Helix Substitutions in a Minibinder Against a Bacterial Thioredoxin Family Protein

The target is a thioredoxin family protein from Bacteria, possibly represented here by a single domain. The surface covered by the binder is built mostly from loops. Trp48 lies on one side, Phe75 and Asp76 form a second patch, and Gly86, Thr88, Gln89 and Gln90 make up a third stretch, with Tyr109 nearby. Helical residues Gln79 and Lys82 border this surface. It therefore offers aromatic faces, exposed backbone and a positively charged edge, with Lys83 next to Lys82.

Target sequence: MQQDQATPIVNNQNQAEPSKQAGEYLAFSEQAFNSSTNQRILFFHAPWCPQCRDLDKDISANTVPAGVTIFKTDFDSSQDLKKKYGVTQQTTVVLVDSNGNLVKKFVAYDSPTLKSVVTNLL

The binder is a 90-residue minibinder that meets this surface with two helices, the third and the fourth in its chain.

Starting binder sequence: NSEEEELEKLFKKVLKKVSKKQGYSEEDVKLVEKAYRDNPEYRKILENLLKEIKEVLENEDEDNEEELEGVLISFKDLVEYMLKEIKEQQ

The predicted pose of the binder on its target:
Amino acid sequence: MQQDQATPIVNNQNQAEPSKQAGEYLAFSEQAFNSSTNQRILFFHAPWCPQCRDLDKDISANTVPAGVTIFKTDFDSSQDLKKKYGVTQQTTVVLVDSNGNLVKKFVAYDSPTLKSVVTNLL
Amino acid sequence: NSEEEELEKLFKKVLKKVSKKQGYSEEDVKLVEKAYRDNPEYRKILENLLKEIKEVLENEDEDNEEELEGVLISFKDLVEYMLKEIKEQQ
């Protein structure tokens, strides 16, 4: 996604203070997760789950809030992350702090919308 | 190989439990068991879930009902996805 193209361009030296970063929806990778300065949410998604596909579509069709990155995280293969954050059910979303520690967990299975994720985690 | 036998025994036990709760027919249970044996992709996903179920069961020292319910919902939903896919091929 070209979210960077919609945000202030760094070449504009007239801004003295950092502005909020654009909201992002990215595939999970250790590099993107560890380098992010946004609030970080992991979305545990399984392709065989209709509720996961509904949430995926809803996030993609809407705008992730500024200052937030949602990481689409593969439920089937992310055993270490699921163990770390106590995730057992697909369509679970997890908010972490700047150190990557669990802040809050929400099972979005019954309400698979971006609005629900924002309301319950932020 | 011994882990594979252990996981297959757990699979049958969990499938039996989920089947009774959800009301699956004997024919549907046989379809799922056949897919577990014959489809490597379903088998891999199911085995990962079974390992998670095993870990939750081994931590039975405290009240873990919520964790167990979560992994069983995942197992049930995967089984129902498999049944839908199998029946659409018929």
């Amino acid at each position: 996604m070209q979210q960077d193209q919609a945000t202030p361009i760094v070449n504009n030296q007239n801004q003295a203070e950092p502005s909020k970063q654009a909201g992002e929806y990215l595939a999970f990778s250790e590099q993107a997760f560890n380098s992010s300065t946004n609030q970080r949410i992991l979305f545990f998604h399984a392709p065989w789950c209709p509720q996961c596909r509904d949430l995926d579509k809803d996030i993609s069709a809407n705008t992730v809030p500024a200052g937030v990155t949602i990481f689409k995280t593969d439920f089937d293969s992310s055993q270490d992350l699921k163990k770390k954050y106590g995730v057992t059910q697909q369509t679970t979303v997890v908010l972490v702090d700047s150190n990557g520690n669990l802040v809050k967990k929400f099972v979005a299975y019954d309400s698979p919308t971006l609005k629900s994720v924002v309301t319950n985690l932020l | 190989n011994s882990e594979e036998e252990e996981l297959e025994k757990l699979f049958k036990k969990v499938l039996k439990k989920v089947s009774k709760k959800q009301g699956y027919s004997e024919e549907d249970v046989k379809l799922v068991e056949k897919a577990y044996r014959d489809n490597p992709e379903y088998r891999k996903i199911l085995e990962n879930l079974l390992k998670e179920i095993k870990e939750v069961l081994e931590n039975e020292d405290e009240d873990n009902e919520e964790e167990l319910e979560g992994v069983l919902i995942s197992f049930k939903d995967l089984v129902e996805y498999m049944l839908k896919e199998i029946k659409e091929q018929q």

In the starting design, Ile45, Asn48 and Glu52 of helix 3 face the target's Asp76 and Lys82. Ile45 rests against Asp76, the Asn48 side chain hydrogen-bonds to the backbone of Asp76, and Glu52 forms a salt bridge with Lys82. From helix 4, Glu67 and Val71 contact Thr88, Ile73 contacts Gln89, and Ser74 reaches Phe75, Thr88 and Gln90. Asp77 hydrogen-bonds to Gln90 and Tyr109, while Leu78 and Tyr81 cover Trp48.

Both the structures and the effects on binding described here are computed by a structure prediction model that scores the interface; none is measured. Each mutant is compared with the reference, meaning the best design up to that point.

1. The first mutant carries E80K, on helix 4 of the binder. Predicted binding is improved, and the change is carried into the reference. Neither the original glutamate nor the new lysine has a steady contact with the target, even though the change reverses the side chain's charge. Elsewhere, Asn48 gains a contact with Gln79 and Asp77 loses its packing against Tyr109. These small shifts do not clearly explain the gain.

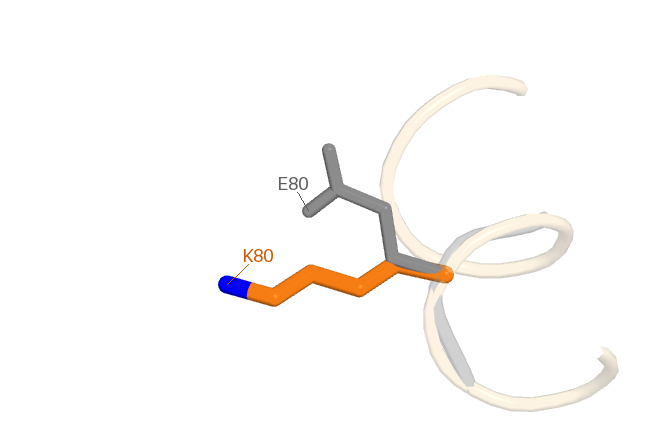
Close-up of E80K, with the old side chain in gray and the new one in orange; the target is shown in blue wherever it is drawn, but no target residue is close enough here. Only one of the repeated predictions is pictured each time, with dashes for its possible hydrogen bonds; some don't hold up in repeat predictions, and the text doesn't count them.

2. The second mutant combines E55W on helix 3 with D77I on helix 4. Predicted binding is greatly reduced, and the reference stays as it was. Glu55 forms a salt bridge with the target's Lys83, which Trp55 replaces with simple packing on the same lysine. Asp77 packs on Trp48 and hydrogen-bonds to Gln90 and Tyr109; Ile77 still packs on Trp48 and now on Tyr109, but makes neither hydrogen bond. Ile45 gains a contact with Trp48, while Asn48 loses Gln79 and Ser74 loses Phe75. A likely factor is the loss of polar and charged partners, though the pair does not show which change costs more.

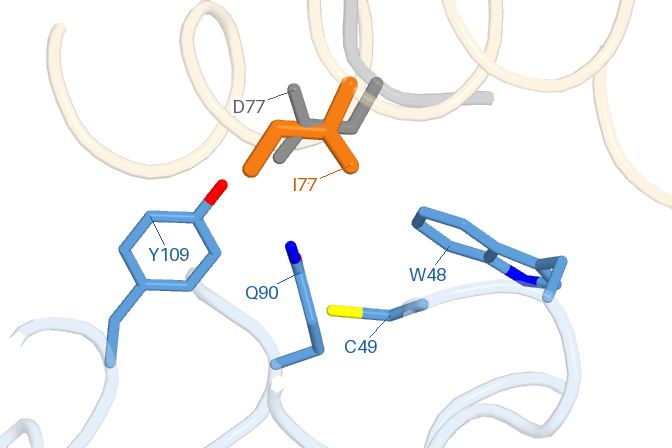
Close-up of D77I, with target residues Trp48, Cys49, Gln90 and Tyr109.

3. The next mutant pairs E55A on helix 3 with G70F on helix 4. Predicted binding is again greatly reduced, and neither change is kept. Ala55 is too short to hold the salt bridge to Lys83. At position 70, glycine only grazes Thr88 and Gln89, whereas phenylalanine packs on Gln89. That new contact comes with losses nearby: Ile73 leaves Gln89, and Ser74 gives up both Phe75 and its hydrogen bond to the backbone of Thr88. The bulk of the phenylalanine may be disturbing its neighbours, but the alanine could also contribute.

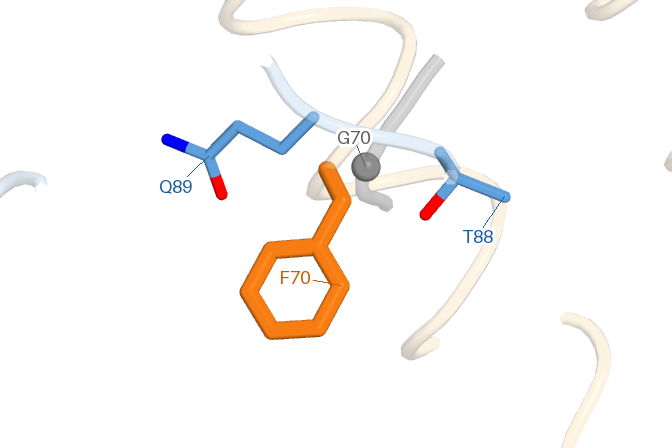
Close-up of G70F, with target residues Thr88 and Gln89.

4. Y81F removes a single hydroxyl group from helix 4. Predicted binding is unchanged, and the reference retains tyrosine. Both side chains pack on the target's Trp48. The aromatic ring is common to the two, so it probably supplies what matters at this position, with the hydroxyl adding little.

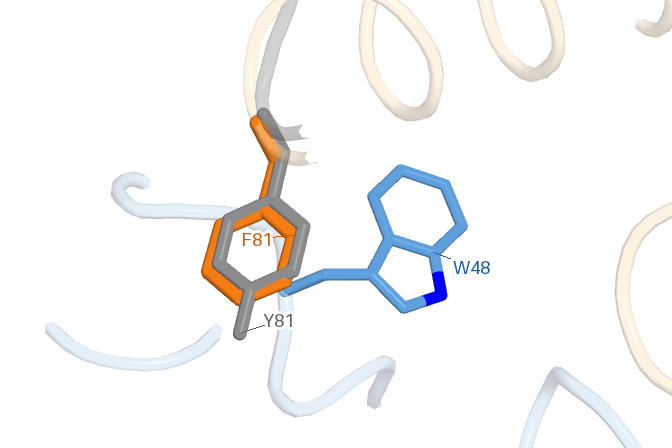
Close-up of Y81F, with target residue Trp48.

5. L78E places a charged side chain on helix 4 where the reference has a greasy one. Predicted binding is greatly reduced, and the change is dropped. Leu78 packs on Trp48; for Glu78 the model finds no reliable placement against the target. The probable reason is that a negative charge is a poor substitute for a nonpolar side chain against a large aromatic surface.

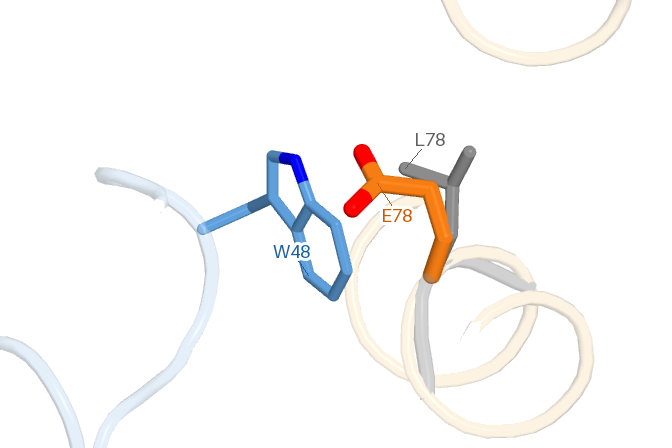
Close-up of L78E, laid onto the earlier design's pose, with target residue Trp48.

6. E66D shortens an acidic side chain on helix 4 without altering its charge. Predicted binding is unchanged, and the reference keeps glutamate. Either residue makes only a marginal approach to Thr88. Asp77 regains its packing on Tyr109 and Asn48 loses Gln79, with no net effect on the prediction. Position 66 appears to lie at the fringe of the interface, where a small difference in length has little consequence.

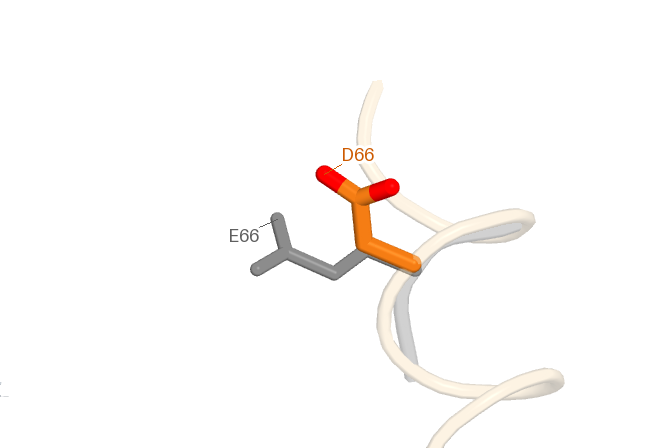
Close-up of E66D, with no target residue close enough to be drawn.

7. E67L, one position further along helix 4, exchanges an acidic side chain for a nonpolar one. Predicted binding is improved, and Leu67 joins Lys80 in the reference. Glu67 packs on Thr88 alone. Leu67 packs on both Gly86 and Thr88, and its backbone also hydrogen-bonds to Thr88, as does the backbone of Val71. The patch around Gly86 and Thr88 offers no positive partner in the contacts seen for Glu67, so a nonpolar side chain plausibly suits it better.

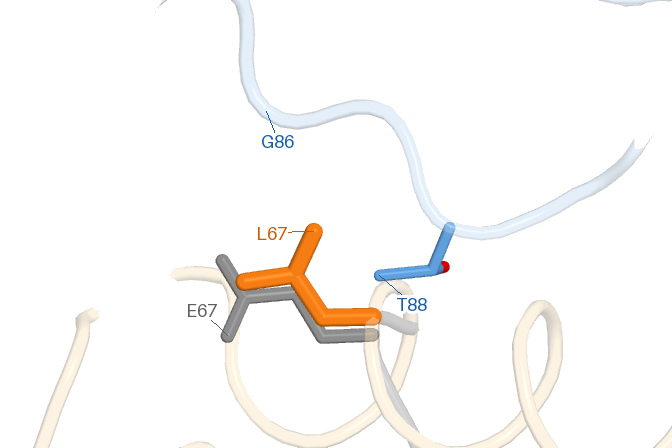
Close-up of E67L, with target residues Gly86 and Thr88.

8. I45S makes a small polar residue out of a large nonpolar one on helix 3. Predicted binding is greatly reduced, and isoleucine stays. Ile45 packs on Asp76, while Ser45 only skims Asp76 and Trp48. The smaller side chain probably leaves too little surface in contact at this end of the helix.

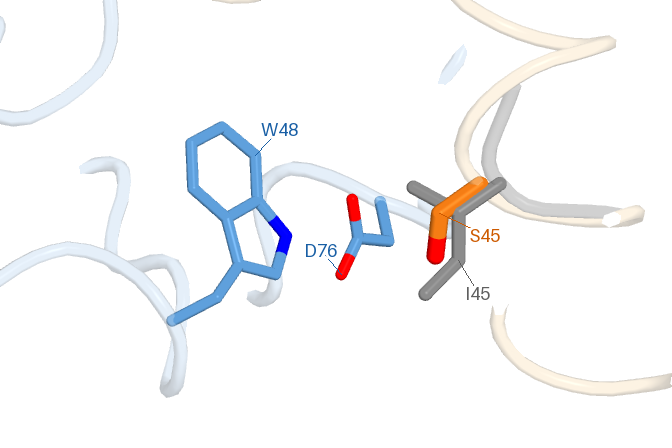
Close-up of I45S, with target residues Trp48 and Asp76.

9. This mutant alters two neighbouring contact positions of helix 3 at once, N48V and E52K. Predicted binding is greatly reduced, and the reference is retained. Asn48 hydrogen-bonds to the backbone of Asp76 and packs on Gln79, and Glu52 forms its salt bridge with Lys82. In the mutant, neither Val48 nor Lys52 has a dependable predicted position at the interface. Valine cannot hydrogen-bond through its side chain, and lysine brings positive charge towards a positive region; either could contribute, and this pair alone cannot separate them.

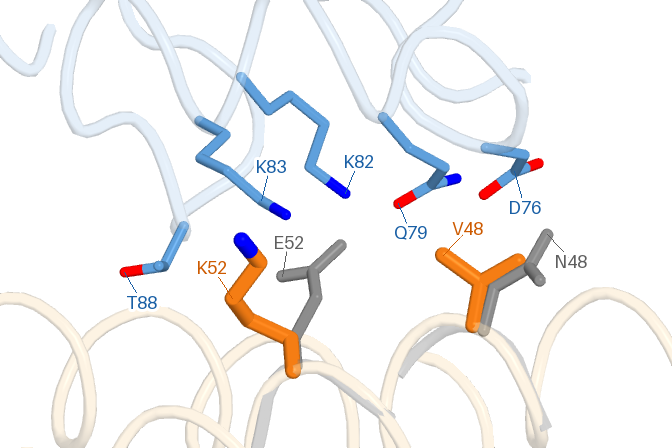
Close-up of N48V and E52K, laid onto the earlier design's pose, with target residues Asp76, Gln79, Lys82, Lys83 and Thr88.

10. G70Y tests an aromatic side chain at position 70 of helix 4 without any accompanying change. Predicted binding is greatly reduced, and glycine remains. Tyr70 packs on Gln89, which Gly70 only brushes, but Leu67 loses its contacts with Gly86 and Thr88, including the backbone hydrogen bond. The large ring seems to cost more than it brings. This agrees with the earlier phenylalanine mutant and suggests that bulk at this position is itself unfavourable.

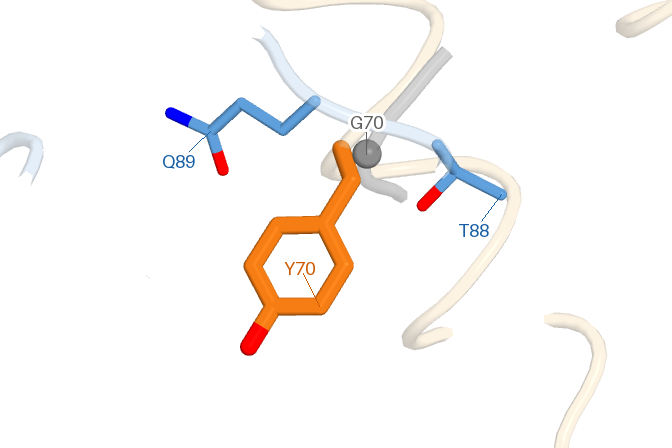
Close-up of G70Y, with target residues Thr88 and Gln89.

11. E52K is now examined alone. Predicted binding is reduced, though less severely than when N48V accompanies it, and the glutamate is kept. The salt bridge with Lys82 disappears and Lys52 packs on Thr88 instead. Asn48 also loses its hydrogen bond to the backbone of Asp76, Glu55 its salt bridge with Lys83, and Leu67 its contact with Gly86. Repulsion between the new lysine and the target's lysines is the simplest explanation. The larger loss in the double mutant hints that Asn48 matters too.

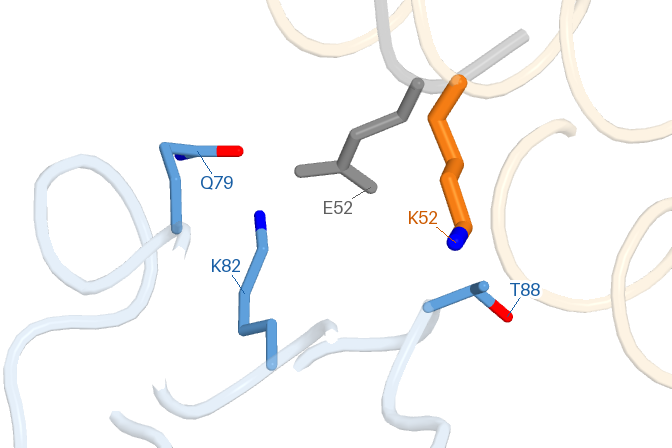
Close-up of E52K, with target residues Gln79, Lys82 and Thr88.

12. Two helix 4 positions change together here, S74A and L78F. Predicted binding is improved, and both changes enter the reference. Ser74 packs on Phe75 and hydrogen-bonds to Gln90 and to the backbone of Thr88; Ala74 keeps only the packing. Phe78 covers Trp48 as Leu78 does. An aromatic side chain may suit Trp48 especially well, but the gain belongs to the pair. What the result does show is that, beside Phe78, the hydrogen bonds of Ser74 are not essential to the prediction.

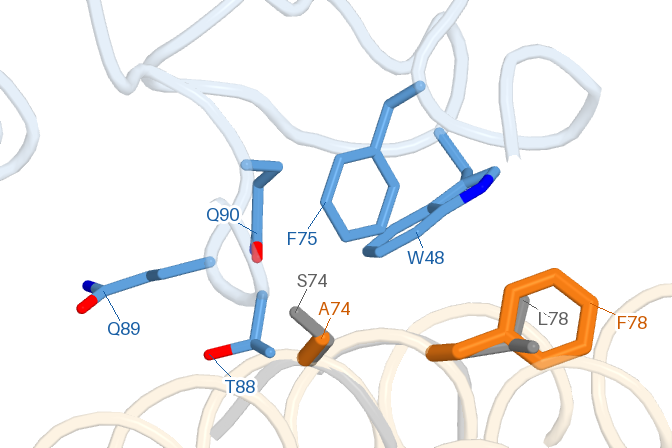
Close-up of S74A and L78F, with target residues Trp48, Phe75, Thr88, Gln89 and Gln90.

13. K51R swaps one positively charged side chain for another on helix 3. Predicted binding is unchanged, and lysine stays in the reference. Neither residue has a steady contact with the target, which fits the lack of effect.

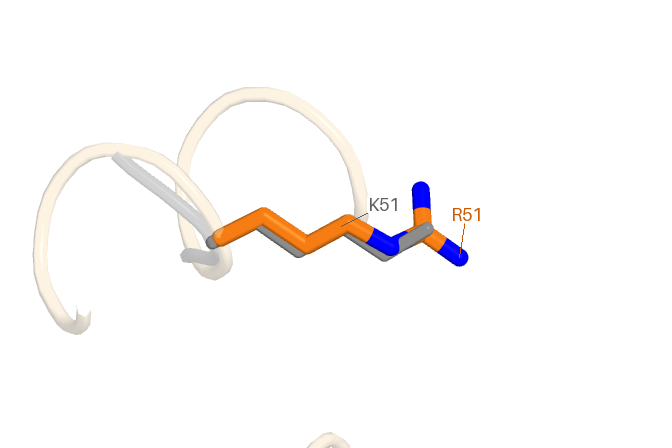
Close-up of K51R, with no target residue close enough to be drawn.

14. E52I returns to position 52 with a nonpolar side chain. Predicted binding is unchanged, and the reference keeps glutamate. Ile52 gives up the salt bridge but packs on Lys82 and Thr88, while the backbone of Asn48 gains a hydrogen bond to Gln79. The new packing may compensate for the lost charge pairing. Taken with E52K, this suggests that the salt bridge is replaceable, whereas a positive charge here is harmful.

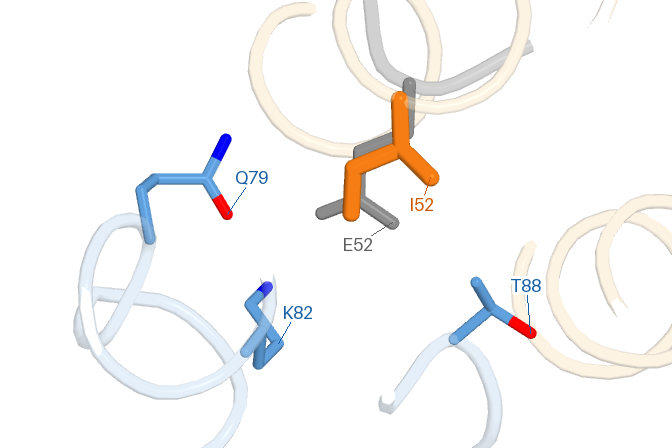
Close-up of E52I, with target residues Gln79, Lys82 and Thr88.

15. K76R, on helix 4, again preserves positive charge. Predicted binding is unchanged, and the change is not carried forward. Lys76 hardly reaches Tyr109, whereas Arg76 hydrogen-bonds to it. The added bond brings no predicted benefit, and the contacts do not reveal why.

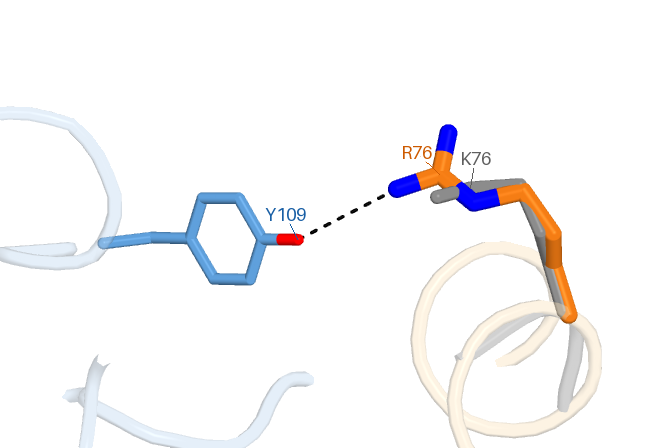
Close-up of K76R, with target residue Tyr109.

16. The last mutant joins E8A on helix 1 with Y42A on helix 3. Predicted binding is unchanged, and neither change is adopted. None of the four side chains involved, old or new, has a steady contact with the target. Asp77 loses its packing on Tyr109, evidently without consequence for the prediction.

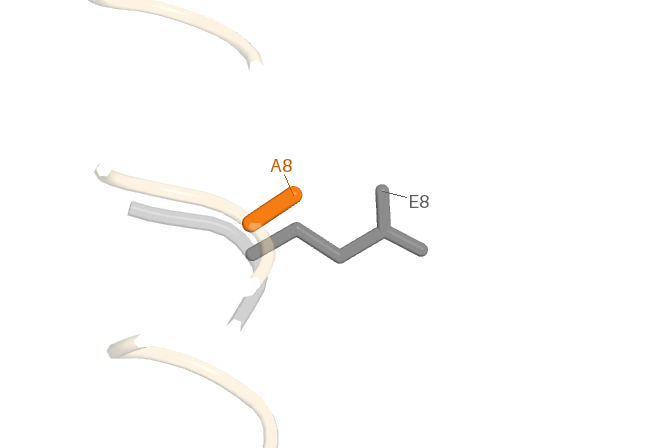
Close-up of E8A, with no target residue close enough to be drawn.

The best design overall is therefore the one reached with S74A and L78F, which also carries E80K and E67L. Its predicted binding is much improved over the starting design.

Final binder sequence: NSEEEELEKLFKKVLKKVSKKQGYSEEDVKLVEKAYRDNPEYRKILENLLKEIKEVLENEDEDNEELLEGVLIAFKDFVKYMLKEIKEQQ

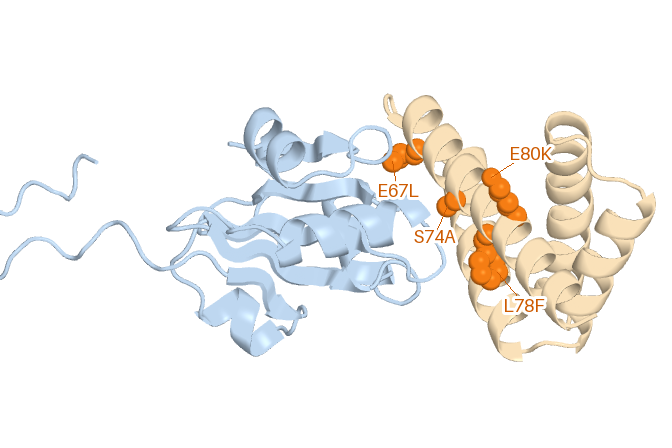
The whole final complex, with the target in pale blue, the binder in pale orange, and the side chains that differ from the start as orange spheres.

For this target, the predictions favor a binder whose fourth helix lays nonpolar and aromatic side chains over Trp48. Position 81 accepts tyrosine or phenylalanine equally, and position 78 needs a nonpolar residue rather than glutamate; phenylalanine does well there, though it is tested only alongside S74A. Leucine is preferred to glutamate at position 67, against Gly86 and Thr88. Position 70 should stay small, since tyrosine alone is strongly unfavourable and phenylalanine, in a double mutant, points the same way. Alanine is acceptable at position 74 when phenylalanine occupies position 78.

On the third helix, position 45 calls for a large nonpolar side chain beside Asp76, not serine. Position 52, near Lys82, takes glutamate or isoleucine but not lysine. Asparagine at position 48 and aspartate at position 77 look worth keeping for their hydrogen bonds, although their replacements are tried only in combination. The role of Glu55 is similarly unresolved. Away from the contacts, most changes leave the prediction where it was; E80K is the exception, and its benefit remains unexplained.